Side-chain changes in a nanobody against a Caldicellulosiruptor response regulator receiver protein

The surface covered by this nanobody was a largely hydrophobic patch on a response regulator receiver protein from Caldicellulosiruptor. It ran along a stretch of loop, took in parts of the neighbouring strands and reached a helix near the C-terminus. All structures and binding effects described here were computed, and none was measured.

The target sequence was: MKRIMIVDDSPMIHKLLKKEIEKLGHEVCYCATNGQEAVEKYFELKPDLIFMDVTMPVLEGDAAYNKICEKDKSCKVVFLTAIGDKELLNLSDTSNVVTIIKKPFKGEDIQNAINMAFGGQ

The starting nanobody was: EVQLVESGGGVVQPGGSLRLSCAASGFTFRNYLLYWYRQAAGIERELIATINPFGGTTYVDSVKGRFTISRDNSENTMYLQMNSLRAEDTGLYYCARLDPFEFEPGYWGQGTLVTVSS

Structure prediction before any mutation:
């Protein structure tokens, strides 16, 4: 069982991800709605994996990743992005990126991302 | 300058094996998501396998169980072991690295040709 945080400003995305994550036997330990909240809760809760929205607001997702990665090189982040996002992201270090999932996503995408994070559990 | 150079392609009979290599330079290899794509004649490039900085992998259904992606961070090289090759695996094989600005694969090389024929 892994502890997973979701960062997205949509309650619908929280519900969809939580359903798929829990079906796979893992726990959603927190749902954050913006990047600043994500940074604070990451260091409070130390989740094993973060699902992080890029488009919510786009710069907040990359800024949150950079703040977390700067202080904790063991964090693991799956980014969620909308099709056609061509924003100028500024990731300082991509070593903590597990994979990128494009919205809309399926349960298989979530399972694959979790497998890529934890080695097929 | 980011460079990815594919090698190891060739002609092989159906059921045979090949190992492709992707030699990387110009960036901190261990930090990036890496990809293998292939392109058959008249078809768009298709993603076939991905490997992340943690060693996690995923594959498209058409190659699962036959192909294995791996990386050697000490040699800055990614590999694709291709077993049980089929005629439909014929094509030009490319490696790619995550473009962190576009959030998609990029930095394509020239590719290495794999031909599966009797």

Numbering is sequential along each chain and follows no antibody scheme. In the starting model, Asn31, Tyr32 and Leu33 of the binder's CDR1 lay along the target loop between Thr94 and Thr99. In CDR2, Asn52 hydrogen-bonded to the target backbone, Phe54 rested against target Lys76, Asn96 and Val98, and Thr50 and Thr58 touched target Met116. From CDR3, Phe103 reached a cluster of nonpolar target side chains. Each variant was made from, and compared with, the best design at that point, called the parent sequence.

With Asn31→Ser/Phe103→Tyr, the predicted affinity of the binder for the target fell sharply. Binder Asn31 had made backbone hydrogen bonds with target Thr94 and Ser95, while Phe103 had sat among target Val54, Phe79, Leu89, Leu91 and Ile100. The variant could not be placed reliably on the target, so its contacts were unknown. Burying a hydroxyl among nonpolar groups is usually costly, which made the tyrosine a plausible cause, but the two changes were not separated.

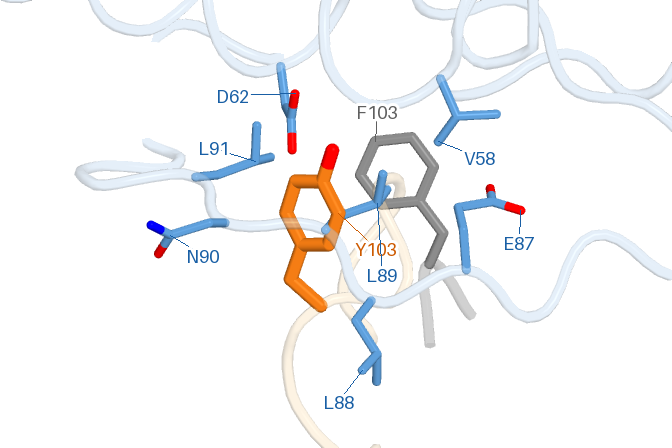
Phe103→Tyr is laid onto the parent's pose, with the old side chain in gray, the new one in orange and target residues including Asp62, Leu89 and Leu91 in blue. Throughout, dashed lines are the polar contacts of just the one model drawn; only those that persist from model to model count as bonds in the text.

Phe101→Arg was worth a look, because it hardly moved predicted binding. The binder's phenylalanine had only grazed target Glu87, Leu88 and Leu89, and the arginine just brushed Leu89. A side chain so lightly engaged could apparently go from aromatic to charged at little cost. The parent sequence was kept.

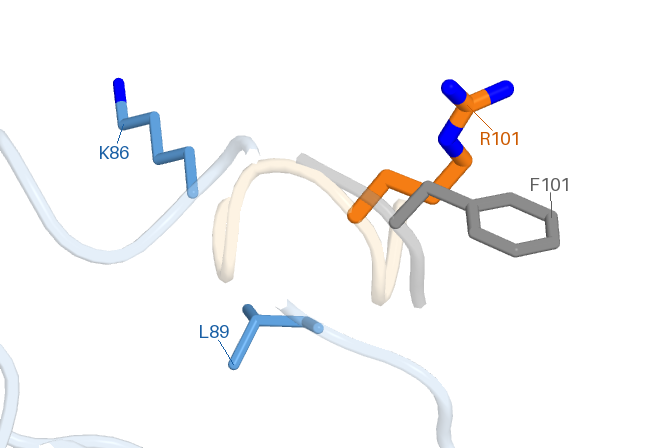
Phe101→Arg is shown beside target Lys86 and Leu89.

The Phe54→Trp change severely compromised modelled affinity. Tryptophan retained the contacts with target Lys76, Asn96 and Val98 and added Val97, while binder Phe101 settled against target Leu89. These contacts did not explain the loss. The larger ring may have fitted awkwardly, since touching more of a surface does not guarantee a better match to it.

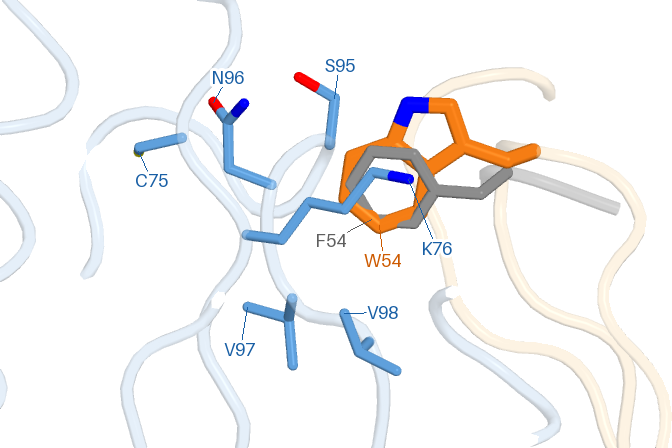
Phe54→Trp is shown with target Lys76, Asn96, Val97 and Val98.

Introducing Tyr32→Arg/Pro100→Arg into the binder greatly lowered its predicted affinity. Both original residues had leaned on target Thr94, and the variant had no dependable bound arrangement. Two long, positive side chains may have crowded the same spot, and losing proline may have loosened CDR3, but neither change could be blamed alone.

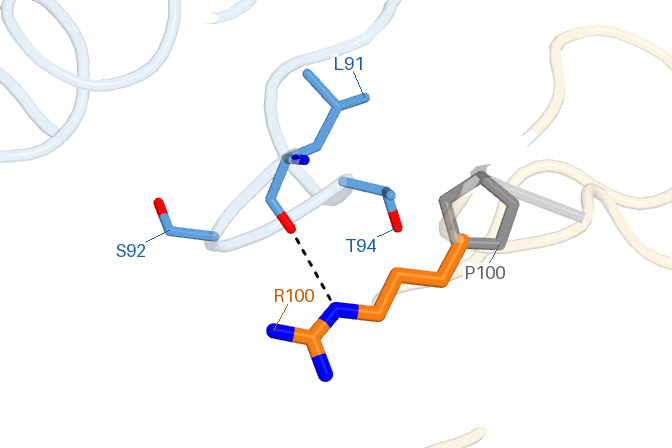
Pro100→Arg is shown near target Leu91, Ser92 and Thr94.

With Phe54→Arg, computed binding came out far weaker than for the parent sequence. Arginine gave up the ring's packing against target Lys76, Asn96 and Val98 for a hydrogen bond to the backbone of target Lys73. Elsewhere, binder Tyr32 lost target Thr94, and binder Phe101 gained target Leu89. The new hydrogen bond seemed poor compensation for the lost packing.

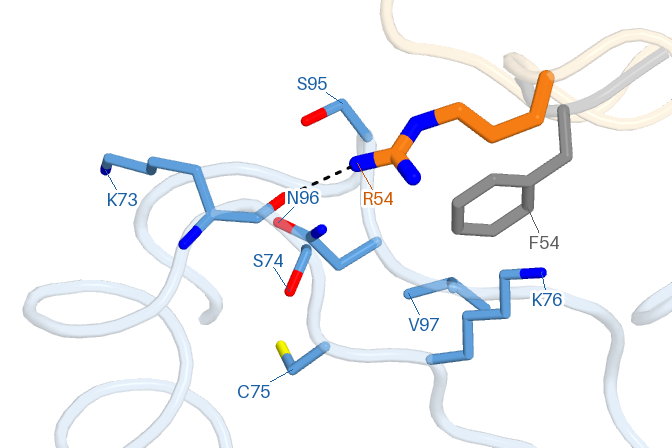
Phe54→Arg is shown with target Lys73, Lys76 and Asn96.

With Asn31→Lys/Phe54→Arg, predicted affinity fell. Binder Arg54 again reached the backbone of target Lys73, and it lay near the like charge of target Lys76. Binder Lys31 preserved the backbone hydrogen bonds with target Thr94 and Ser95 and added packing against Asp93. The loss was smaller than with Phe54→Arg alone, suggesting that the lysine helped, but the starting design remained the parent sequence.

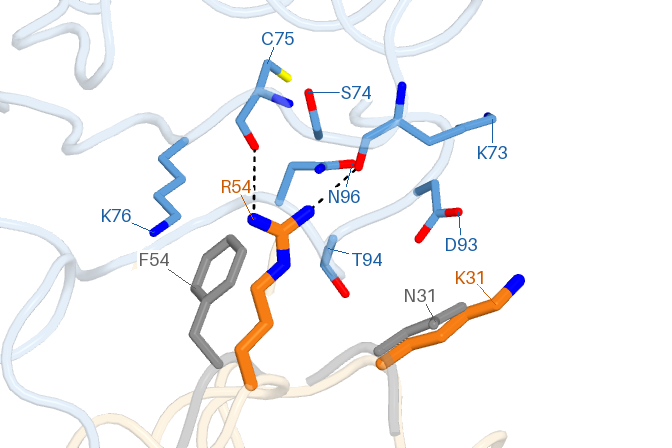
Asn31→Lys/Phe54→Arg is shown with target Lys73, Lys76, Asp93 and Thr94.

Asn52→Trp/Thr58→Met deserved a look, because it badly impaired modelled binding. Binder Asn52 had hydrogen-bonded to the backbone of target Val98 and Met116, and Thr58 had touched that same methionine. No trustworthy complex emerged for the variant. A bulky indole was unlikely to reproduce the bonds of a small amide, although a contribution from the change at binder position 58 could not be excluded.

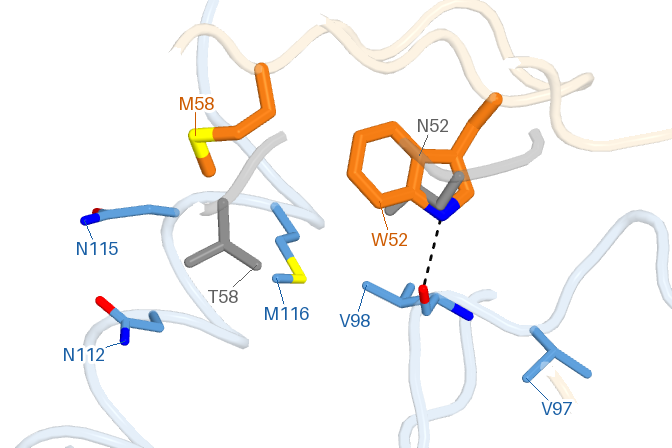
Asn52→Trp/Thr58→Met is shown with target Val98, Asn112 and Met116.

The Asn31→Lys/Glu102→Arg changes boosted predicted affinity. Binder Lys31 packed against target Asp93 and formed a salt bridge with it, while the backbone hydrogen bonds with target Thr94 and Ser95 survived. Binder position 102 made no lasting contact as either glutamate or arginine. The salt bridge was the likelier explanation, consistent with the lysine's earlier effect alongside Arg54, though the charge reversal might also have contributed. Both changes entered the parent sequence.

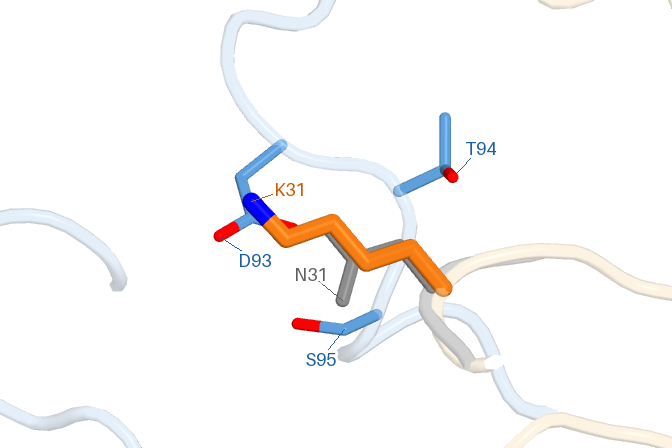
Asn31→Lys is shown with target Asp93, Thr94 and Ser95.

Introducing Phe54→Leu lowered the binder's computed affinity by a wide margin. Leucine still touched target Lys76 but no longer Asn96 or Val98, and binder Asn52 also lost its packing against target Val98. Hydrophobic character alone was apparently insufficient here without the reach and flat face of the ring.

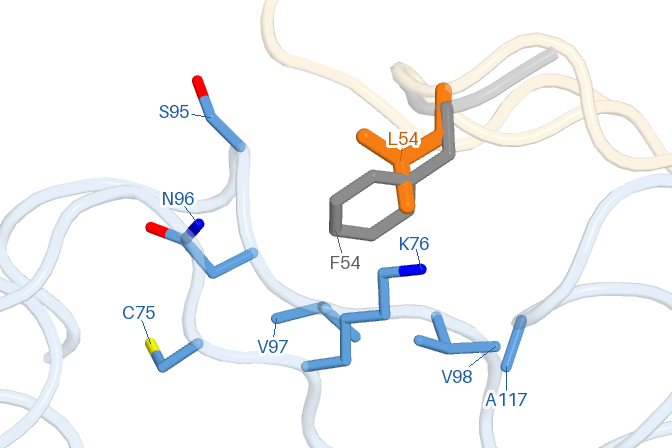
Phe54→Leu is shown with target Lys76, Asn96 and Val98.

With Phe103→His, predicted binding came out much weaker than for the parent sequence. The binder's phenylalanine had been surrounded by target Val54, Phe79, Thr81, Leu89, Leu91 and Ile100, whereas the histidine variant had no convincing placement. Histidine's ring nitrogens need water or other hydrogen-bonding partners, and this mostly nonpolar pocket probably offered too few.

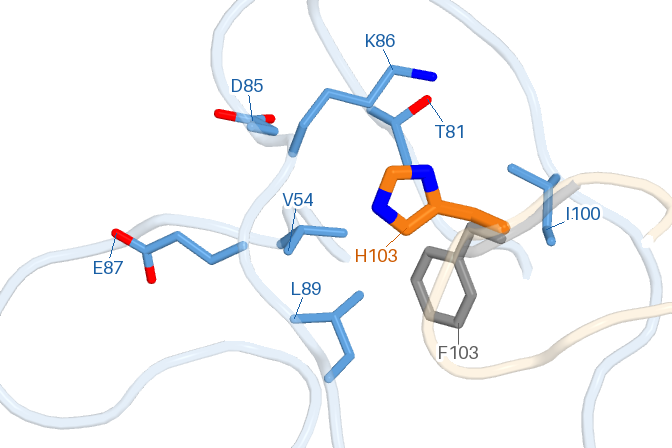
Phe103→His is laid onto the parent's pose among target Val54, Thr81, Leu89 and Ile100.

With Thr58→Tyr, the modelled affinity of the binder rose. Threonine had touched only target Met116, while tyrosine lay against both Met116 and Asn112, a turn apart on the target helix. Binder Asp61 also ceased to sit near the like charge of target Glu108, and binder Phe103 lost its contact with target Thr81. Wider coverage of the helix was a reasonable explanation for the gain, and Tyr58 was carried forward.

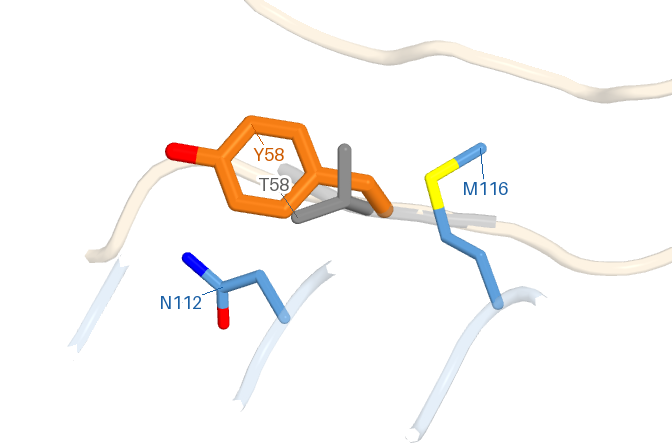
Thr58→Tyr is shown beside target Asn112 and Met116.

Asn52→Val merited attention, because it greatly impaired predicted binding. The binder's asparagine had both nestled against target Val98 and Met116 and bonded to their backbone, and with valine the complex could not be modelled with confidence. A valine side chain cannot form hydrogen bonds. This single change supported the inference that the position needed a compact polar group.

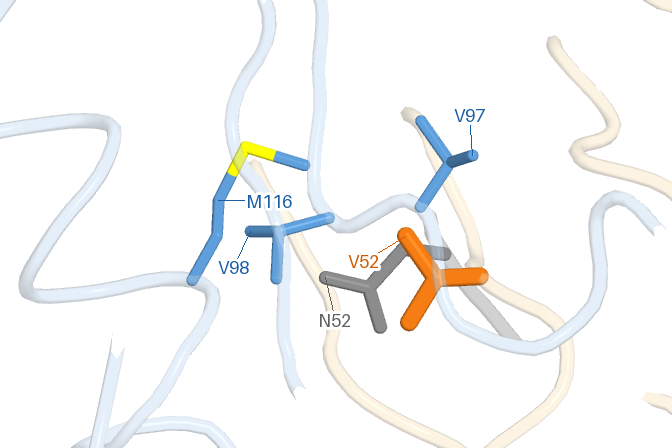
Asn52→Val is shown with target Val97, Val98 and Met116.

The Phe54→Tyr change compromised computed affinity. Tyrosine kept the ring's contacts and added hydrogen bonds to target Asn96 and the backbone of target Cys75. Binder Lys31 and Phe103 gained packing against target Ser95 and Thr81, respectively, but binder Asn52 lost its packing against target Val98, and binder Asp61 again approached target Glu108. The contacts gave no clear reason for the loss. Perhaps the new bonds did not repay the cost of stripping water from the hydroxyl.

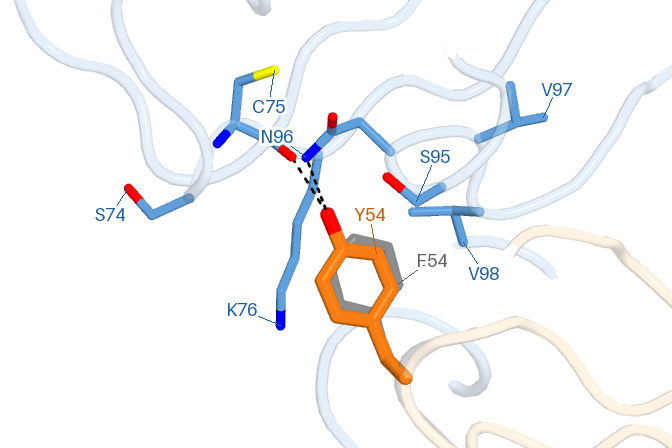
Phe54→Tyr is shown with target Cys75, Lys76, Asn96 and Val98.

Introducing Leu33→Ile kept the binder's predicted affinity about level. Leucine had spanned target Val97, Val98 and Thr99, while isoleucine held only Val97, and binder Asp61 came close to target Glu108. The position seemed to tolerate a differently branched nonpolar side chain despite the reduced contact. Leu33 stayed in the parent sequence.

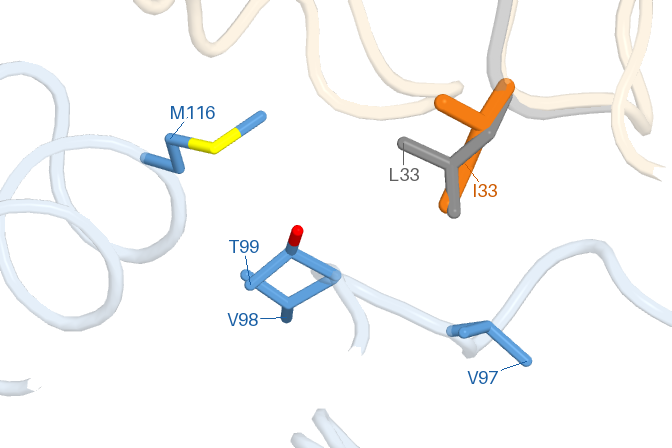
Leu33→Ile is shown with target Val97, Val98 and Thr99.

With Phe54→Glu, modelled binding came out weaker than for the parent sequence. Glutamate made no persistent contact where the ring had met target Lys76, Asn96 and Val98, and binder Asn52 lost its packing against that valine. Binder Arg102 gained a salt bridge with target Glu87, which may have softened the loss. The local contacts did not explain why glutamate cost less than leucine or tryptophan had in earlier parent sequences.

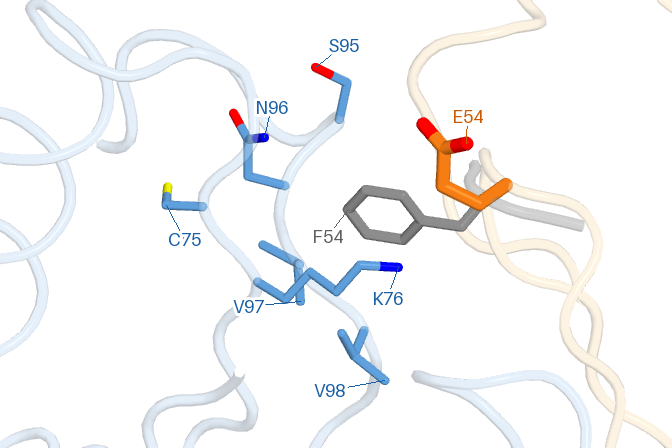
Phe54→Glu is shown near target Lys76, Asn96 and Val98.

With Phe103→Leu, the binder's predicted affinity rose. Leucine kept target Phe79, Leu89 and Ile100, gave up target Val54 and Leu91, and picked up target Thr81. Binder Lys31 gained packing against target Ser95, and binder Asp61 sat near target Glu108 once more. Taken with the histidine result, this suggested that the pocket favored nonpolar character without requiring a ring, and that a smaller branched side chain fitted it more comfortably. Leu103 joined the parent sequence.

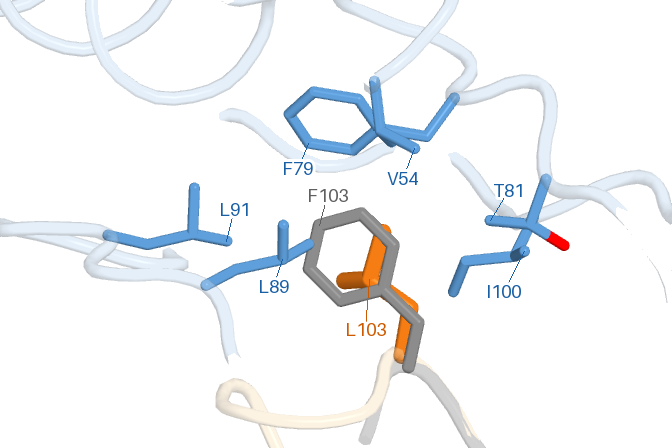
Phe103→Leu is shown among target Phe79, Thr81, Leu89 and Ile100.

Pro100→Ser was worth examining, because it left computed binding essentially unmoved. The binder's proline had rested on target Thr94, whereas serine only skimmed target Leu89, Leu91 and Thr94. Neither that packing nor the rigidity of proline appeared essential, so the loss with Tyr32→Arg/Pro100→Arg probably did not come simply from removing proline. The parent sequence kept Pro100.

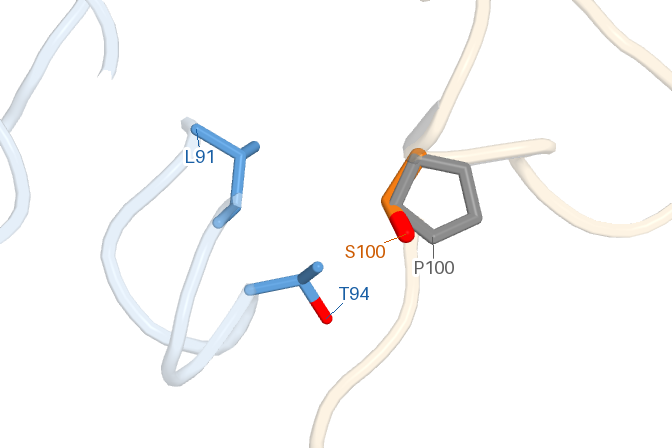
Pro100→Ser is shown beside target Leu91 and Thr94.

The Thr50→Asn change spared predicted affinity. Threonine had pressed against target Met116, while asparagine made only glancing contact with target Thr99 and Met116. Binder Leu33 also lost its packing against target Val97, Val98 and Thr99. As with Leu33→Ile, these contacts seemed to carry little weight, and the change was not adopted.

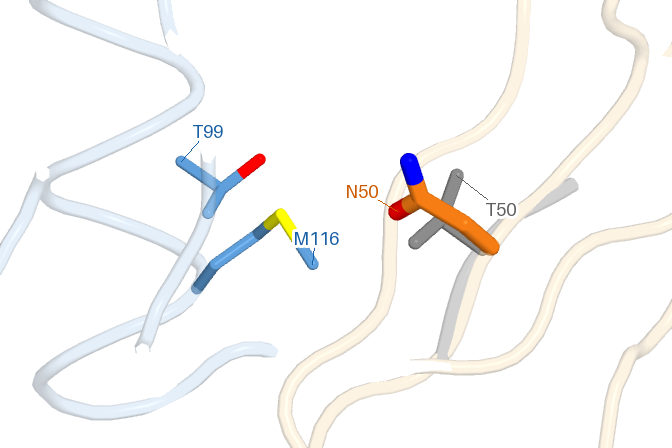
Thr50→Asn is shown with target Thr99 and Met116.

Introducing Glu104→Thr kept modelled affinity roughly where it was. The binder's glutamate had scarcely reached target Lys102, and threonine made no stable contact. Opposite charges that meet only loosely often contribute little, which may be why removing one went unnoticed. The parent sequence was retained.

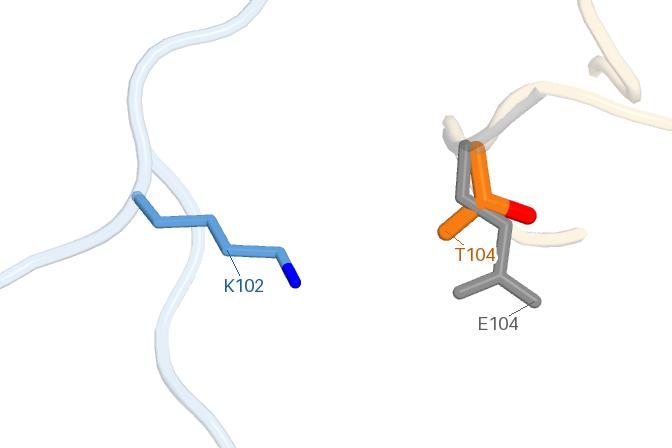
Glu104→Thr is shown near target Lys102.

The best design overall carried Asn31→Lys/Thr58→Tyr/Glu102→Arg/Phe103→Leu. It was predicted to bind far better than the starting nanobody, and its interface was modelled with confidence. In that model, binder Phe101 and Arg102 also lay against target Leu88, and Phe101 shared a backbone hydrogen bond with target Leu89.

Its sequence was: EVQLVESGGGVVQPGGSLRLSCAASGFTFRKYLLYWYRQAAGIERELIATINPFGGTYYVDSVKGRFTISRDNSENTMYLQMNSLRAEDTGLYYCARLDPFRLEPGYWGQGTLVTVSS

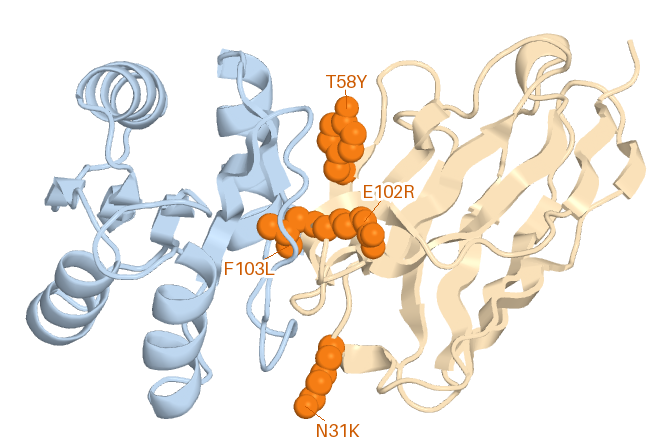
The whole final complex is shown with the target in pale blue, the binder in pale orange and the side chains that differ from the start as orange spheres.

The predictions favored a binder anchored at its positions 52, 54 and 103. Position 52 was best served by asparagine, bonding to the backbone of target Val98 and Met116. At binder position 54, phenylalanine against target Lys76, Asn96 and Val98 outranked every replacement tried, whether larger, smaller, hydroxylated or charged. Binder position 103 called for a nonpolar side chain in the pocket around target Phe79, Leu89 and Ile100, with leucine preferred to phenylalanine.

Around those anchors, the predictions favored tyrosine at binder position 58, across the target helix, and lysine at binder position 31, beside target Asp93, the latter adopted together with Arg102. Binder positions 33, 50, 100, 101 and 104 each tolerated a single change without gaining from it. The changes to avoid were polar groups in the hydrophobic pocket, loss of the binder's Asn52 amide or Phe54 ring, and paired arginines beside target Thr94.